# Minibinder design against Immunity protein 10 from Actinomycetes

Target sequence: MVVLEIREVGVEDESPLLMVGLAESTEGEGRDFVFQCDLRRNEYLPDSNWPEGDSYCVTNQAGMTNYGAVREVELRSDVLRVVFTAGAVRDLHLEDSEFEFRINSNEFDREEFRRCLRSIVTCGRPEYHPTLVEL

Starting binder sequence: MKRGKWYVIRRGEFIIVLKRLEGRRIYVQIVDLEDGETIVVIVPGVSGDEFDALVEAALGVRLREFLEFVRELYELPEEERPRAVREFIRRVAR

Computed backbone of the complex, before any changes:
């Protein structure tokens, strides 16, 4: 399990684009993870050439991206636990699948964060949704 | 730069996302709200000052001009994109 101290949280709701960001540093250094979706993907076509794109994605600090990247997500108090898929571990170059994001930010609105992140990870094709969502 | 990690800017029927990445790289995304298309471009070799200038351009330059610039970046090989960014910034500065 990887434990990260999160100093900055961003929630951007410019519907249909939703974004949630977690960053170790306010100065742009360190690790970050940005979860995003386009809510229009909830109306996906059955015969897409790229069905993963009809979901959400996670992008890290290096710009590496994986779609449908979350197997489990849970928020308890100010601690976000995420279990990434094997594909996300590979594509994002993660050292482990399980992460614990300890949020230490004065501007953290837990209700807004929870609602936006839930909407992101349940966007699009159900086969790419987490198997556990406790938000 | 406290807000400097990423910016989400709505202009007309487009959303522009600008994000700083490690290694002096930046992430540029254009979401077209009319046709549902998204363009993502990564540009290496962009300094913090250049990123800040690009954010100012995304806010203030004519939307059509900014969009054409991003499409141009998309078509360029990755190694040519930094020069294109610098030329664009210079062109739109006063």

All structures and mutation effects here are computed predictions, not measurements.

Trial 1. K19R/L21S/E22L alters strand 2 of the starting binder, the initial template. K19 forms a salt bridge with target D32, L21 rests on target Q61–G63, and E22 lies against Q61 and A62, pairing backbones with Q61. The variant is predicted to engage the target far less strongly than the template does. No reliable pose emerges, possibly because the fit along this target loop is disturbed.

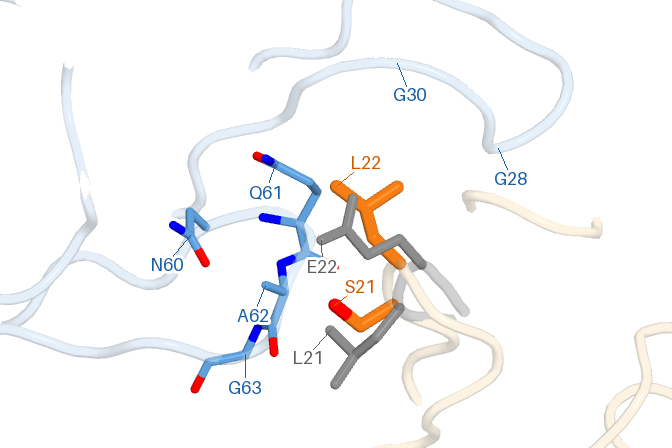
E22L and L21S overlaid on the template's pose near target Q61–G63, with old side chains gray, new ones orange and target residues blue. Dashes in these pictures mark polar contacts in a single prediction; some don't hold up in repeat predictions, and the text doesn't count them.

Trial 2. V8H/K19Y/E22S/V31R changes K19 and E22, plus V8, which lies against target E12 and E14, and V31, which grazes target D38 and R40. When these mutations enter the template, predicted binding is greatly weakened. The model finds no convincing placement. Tyrosine cannot keep the salt bridge, and R31 may repel target R40.

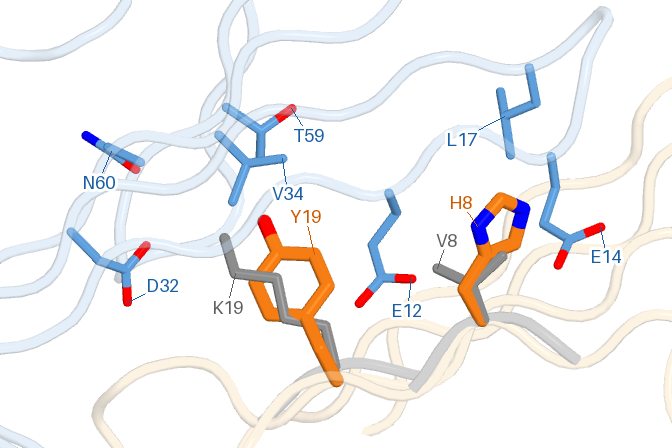
K19Y and V8H overlaid on the template's pose near target E12, E14, D32 and V34.

Trial 3. G4R/V31L/I42R/G48R replaces V31, two glycines without steady target contacts, and I42, which sits on target G63 from strand 4. Note on this set: predicted binding goes up. R4 and R48 form salt bridges with target E12 and E27, L31 reaches target L17, and R42 hydrogen-bonds to the G63 backbone. K19 trades target D32 for Q36. Positive charge and a longer hydrophobic side chain plausibly suit this acidic surface with its exposed leucine, though no mutation is isolated. This variant becomes the template.

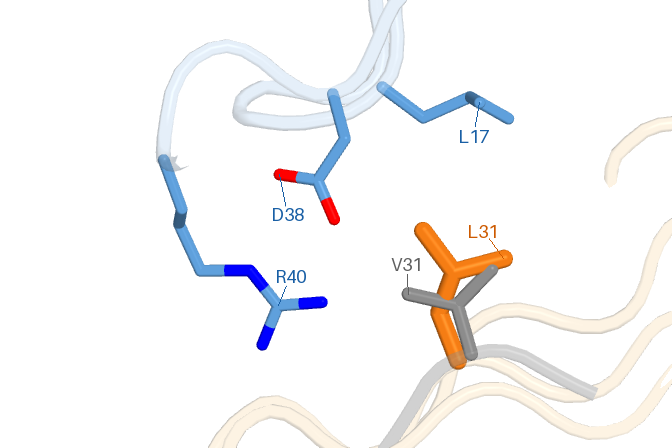
V31L beside target L17, D38 and R40.

Trial 4. K5T/Q29R/L31E alters loop residue K5, which contacts target G28 and D32, and strand 3 residues Q29 and L31, which hydrogen-bond to target Q36 and cover L17, respectively. The variant is expected to engage the target much less strongly than the template. T5 bonds to target E8 instead, R29 only brushes Q36, and E31 pairs with target R40 but sits near the like-charged D38. The new polar contacts apparently cannot repay those lost.

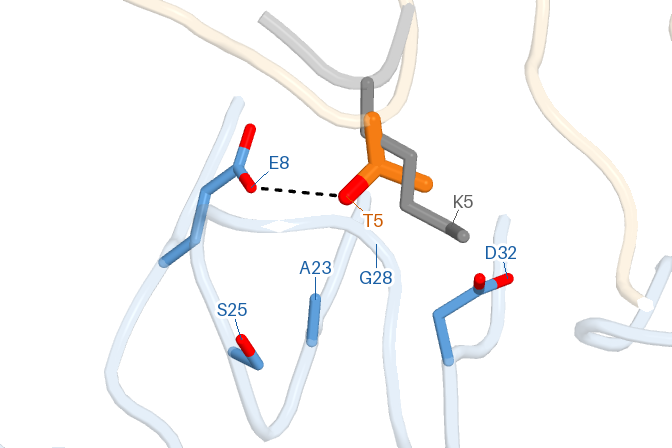
K5T among target E8, G28 and D32.

Trial 5. R4K/V8F/G12E/I15V changes the partner of target E12 (R4), a loop glycine without steady contact, and V8 and I15, which both lie on target E14 and L17. With these mutations, modelled binding is sharply weakened. K4 loses the salt bridge, F8 loses target M19, V15 loses target E14, and binder E12 finds no partner. A poorer fit on this patch may contribute.

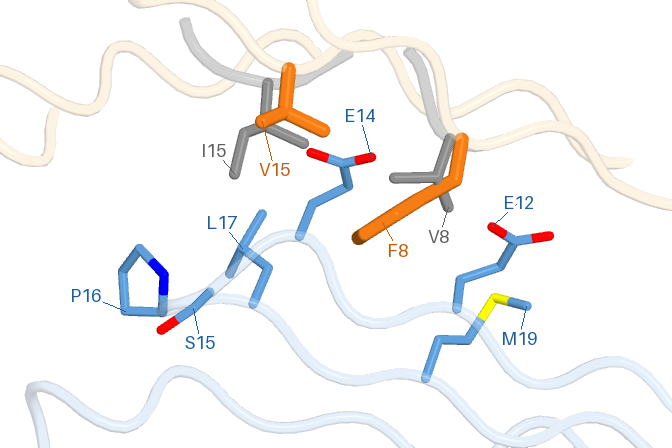
V8F and I15V near target E12, E14, L17 and M19.

Trial 6. R4H/L21E/Y27F/L31M replaces R4, L21 on target Q61 and G63, Y27 at the fringe of target Q36, and L31 on target L17. Note on this set: predicted binding stays about level. H4 forms no salt bridge, E21 only skims the target loop, and F27 has no steady contact. M31 keeps L17 and adds target D38. Either the lost contacts are dispensable or gains offset them. The template is unchanged.

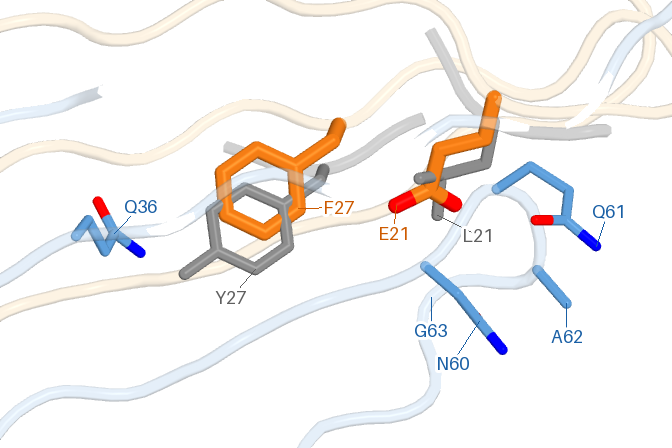
L21E and Y27F near target Q36 and Q61–G63.

Trial 7. K2R/Q29T/G36P affects K2, paired with target E107, Q29, bonded to target Q36, and G36, which grazes target R40. The variant is predicted to engage the target far less strongly than the template, and has no dependable pose. Threonine may be too short to reach Q36, and proline may distort strand 4.

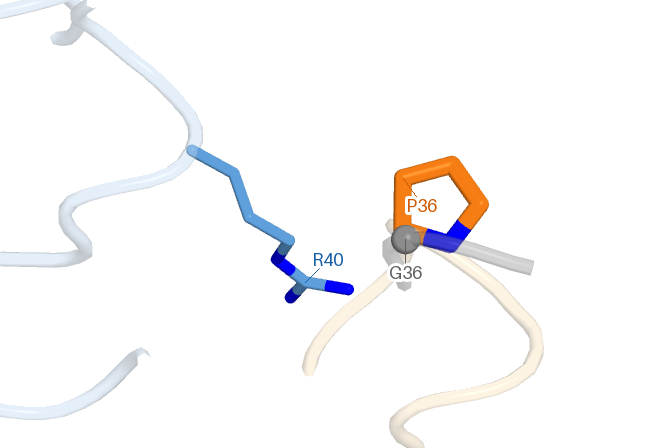
G36P beside target R40.

Trial 8. R10F/E22K/R48E changes R10, lightly touching target E14 and S15, E22 on target Q61 and A62, and helix residue R48, paired with target E27. When the set is introduced, computed binding is severely weakened. The binder's position becomes uncertain; repulsion between E48 and target E27 is one possible cause.

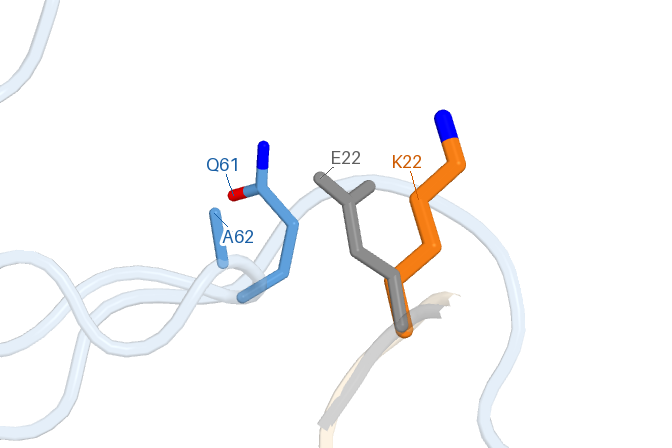
E22K overlaid on the template's pose beside target Q61 and A62.

Trial 9. I15V/V17I/R42E alters I15 on target E14 and L17, V17 at the edge of target L17 and M19, and R42, bonded to the target G63 backbone. Note on this set: predicted binding falls steeply. I17 now meets target L17, but V15 loses E14, and E42 cannot donate a hydrogen bond to G63. Binder V8 and L31 also leave L17, and Q29 releases target Q36, suggesting a wider loosening.

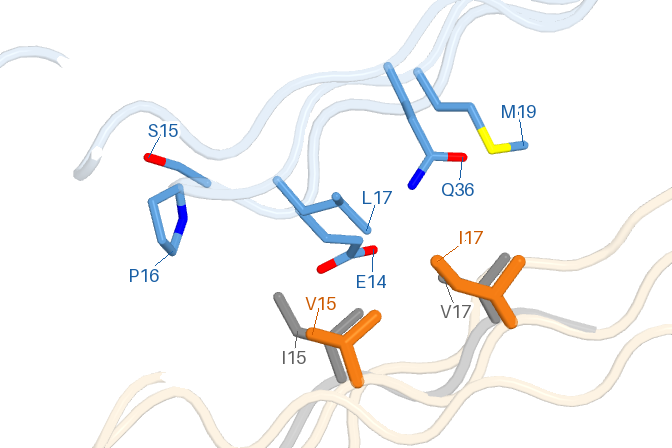
I15V and V17I near target E14, L17 and M19.

Trial 10. R25N/L31A/D32R/L33P replaces R25, which grazes target A62, L31 and L33, which cover target L17 and P16, and binder D32, whose backbone bonds to target R40. The variant is expected to engage the target much less strongly than the template. No credible pose remains. Removing both leucines probably costs hydrophobic contact, and R32 brings positive charge near R40.

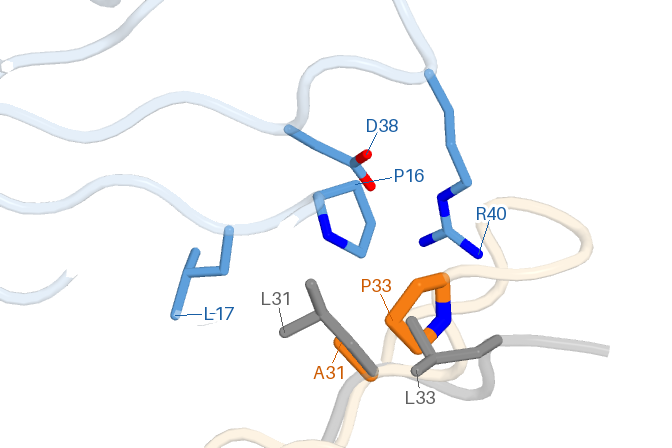
L33P and L31A overlaid on the template's pose near target P16, L17 and R40.

Trial 11. L21V/L31F/R48K keeps the chemical class of the residues touching target Q61 and G63, L17, and E27, respectively. With this set, modelled binding is greatly weakened. V21 shifts toward target A62, F31 still covers L17, and K48 loses the salt bridge. Binder R20, Q29 and R42 also lose hydrogen bonds, so side-chain shape and reach may matter as well as class.

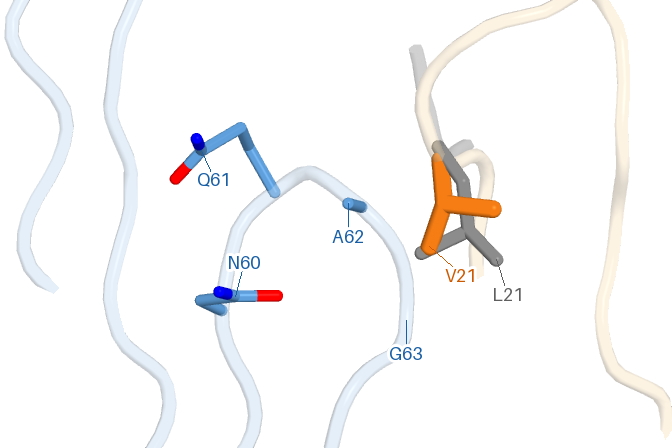
L21V beside target N60–G63.

Trial 12. I15R/E22R/R48I changes I15 on target E14 and L17, E22 on target Q61 and A62, and R48, the partner of target E27. Note on this set: predicted binding drops heavily. The model cannot place the binder reliably. Arginine may fit poorly against L17, and isoleucine cannot form a salt bridge.

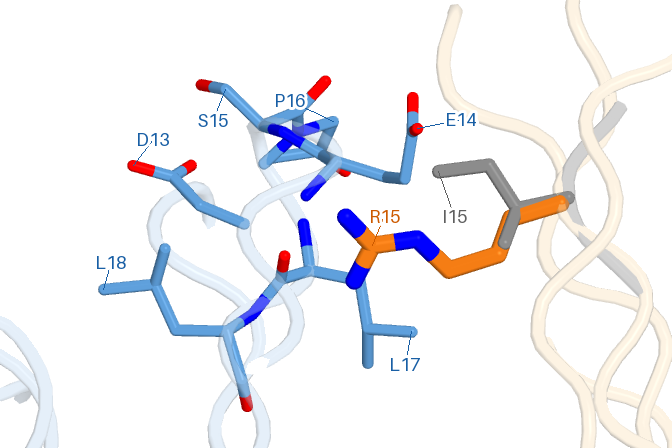
I15R overlaid on the template's pose along target D13–L18.

Trial 13. K5N/R10G/R20E removes basic residues: K5 pairs with target D32, R10 brushes target E14 and S15, and R20 bonds to the target E27 backbone. The variant is predicted to engage the target far less strongly than the template. It has no settled pose, consistent with an acidic surface disfavoring a more negative binder.

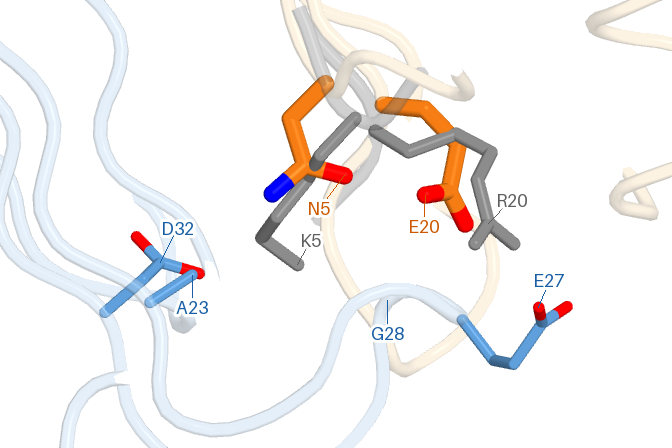
K5N and R20E overlaid on the template's pose near target E27, G28 and D32.

Trial 14. V8I/L21P/E22K alters V8, seated on target E12, E14, L17 and M19, and the pair lying along the target's Q61 loop. When these are introduced, computed binding is sharply weakened. No trustworthy pose results. Proline may bend strand 2 just before its backbone pairing with Q61.

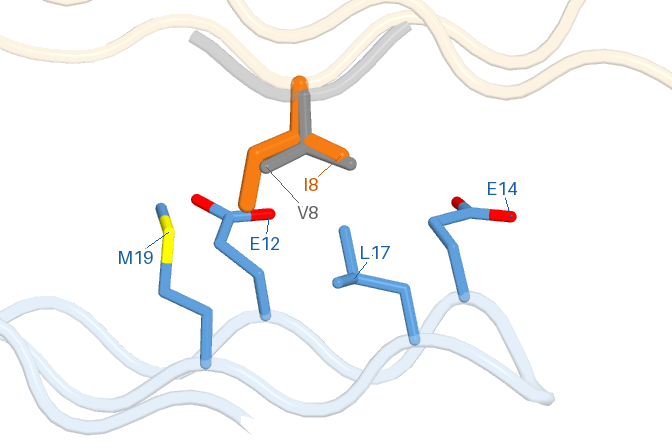
V8I overlaid on the template's pose near target E12, E14, L17 and M19.

Trial 15. I15V/E22P/D32L/G36D changes I15 on target E14 and L17, E22 with its backbone bond to target Q61, and binder D32 and G36, both beside target R40. Note on this set: predicted binding goes far down. The pose is unresolved. Proline lacks a backbone NH and could disrupt the Q61 pairing, though the other mutations may contribute.

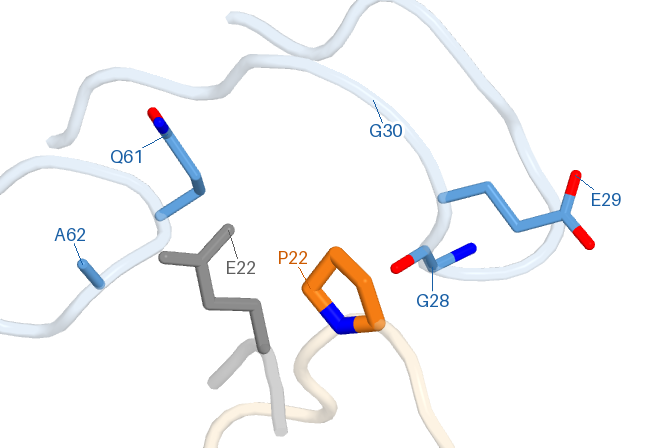
E22P near target Q61 and A62.

Trial 16. R3P/K19R/L63P replaces K19, now hydrogen-bonded to target Q36, and R3 and helix residue L63, neither steadily touching the target. The variant is predicted to engage the target more strongly than the template does. R19 forms a salt bridge with target D32, lies on V34 and T59, and bonds to the T59 and N60 backbones. P3 only grazes target T26, and P63 has no steady contact. Arginine's branched, multi-donor tip is the likeliest explanation, though untested alone; the trial 1 loss may therefore stem from L21S/E22L or the different template. This variant becomes the template.

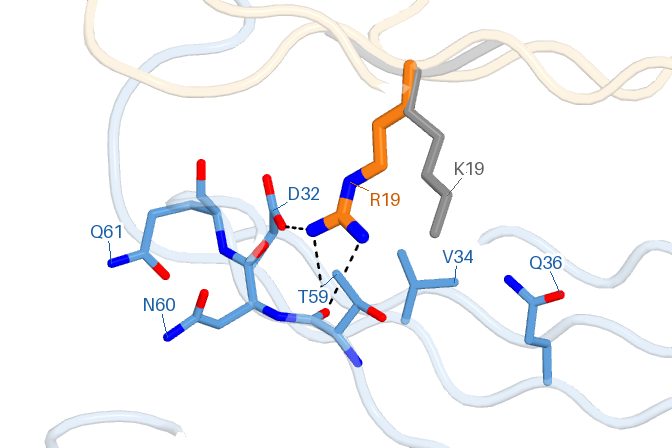
K19R among target D32, V34, T59 and N60.

Trial 17. V8R/V17I/Y27Q/E37T changes V8 on target E12, E14 and M19, V17 and Y27, which touch the target lightly, and E37, which has no steady contact. With this set, modelled binding is greatly weakened. R8 bonds to the target E14 and L17 backbones and I17 covers L17 and M19, while Q27 and T37 add little. Binder I15 loses target E14 and Q29 loses Q36, but the contacts do not fully explain the drop.

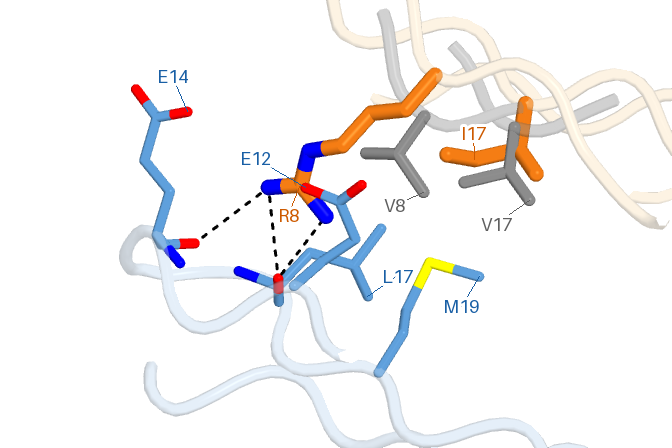
V8R and V17I near target E12, E14, L17 and M19.

The best design is the trial 16 variant, R3P/G4R/K19R/V31L/I42R/G48R/L63P relative to the start, with far stronger predicted binding and a confidently modelled interface.

Final binder sequence: MKPRKWYVIRRGEFIIVLRRLEGRRIYVQILDLEDGETIVVRVPGVSRDEFDALVEAALGVRPREFLEFVRELYELPEEERPRAVREFIRRVAR

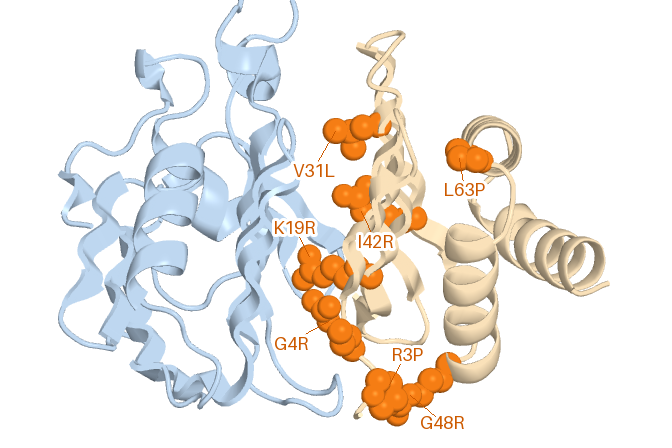
The final complex, with the target pale blue, the binder pale orange and side chains differing from the start as orange spheres.

The predictions favor a binder sheet with a hydrophobic center and basic residues around it, although mutations always came in groups, so individual roles are inferred. Binder W6 covers target G10, M19, G21, A23 and V34, while aliphatic V8, I15, L31 and L33 cover the patch around target E14, P16, L17 and M19. Methionine appears tolerable at position 31. Binder K5 and R19 pair with target D32, R4 pairs with E12 but seems more replaceable, and R42 bonds to target G63 and T65. Binder E22 pairs backbones with target Q61, and Q29 bonds to target Q36; every variant replacing either, or replacing R48, fares far worse.

The predictions disfavor acidic replacements for binder R20, R42 and R48, shortening I15, charge at positions 8, 15 and 31, and proline in the contacting strands.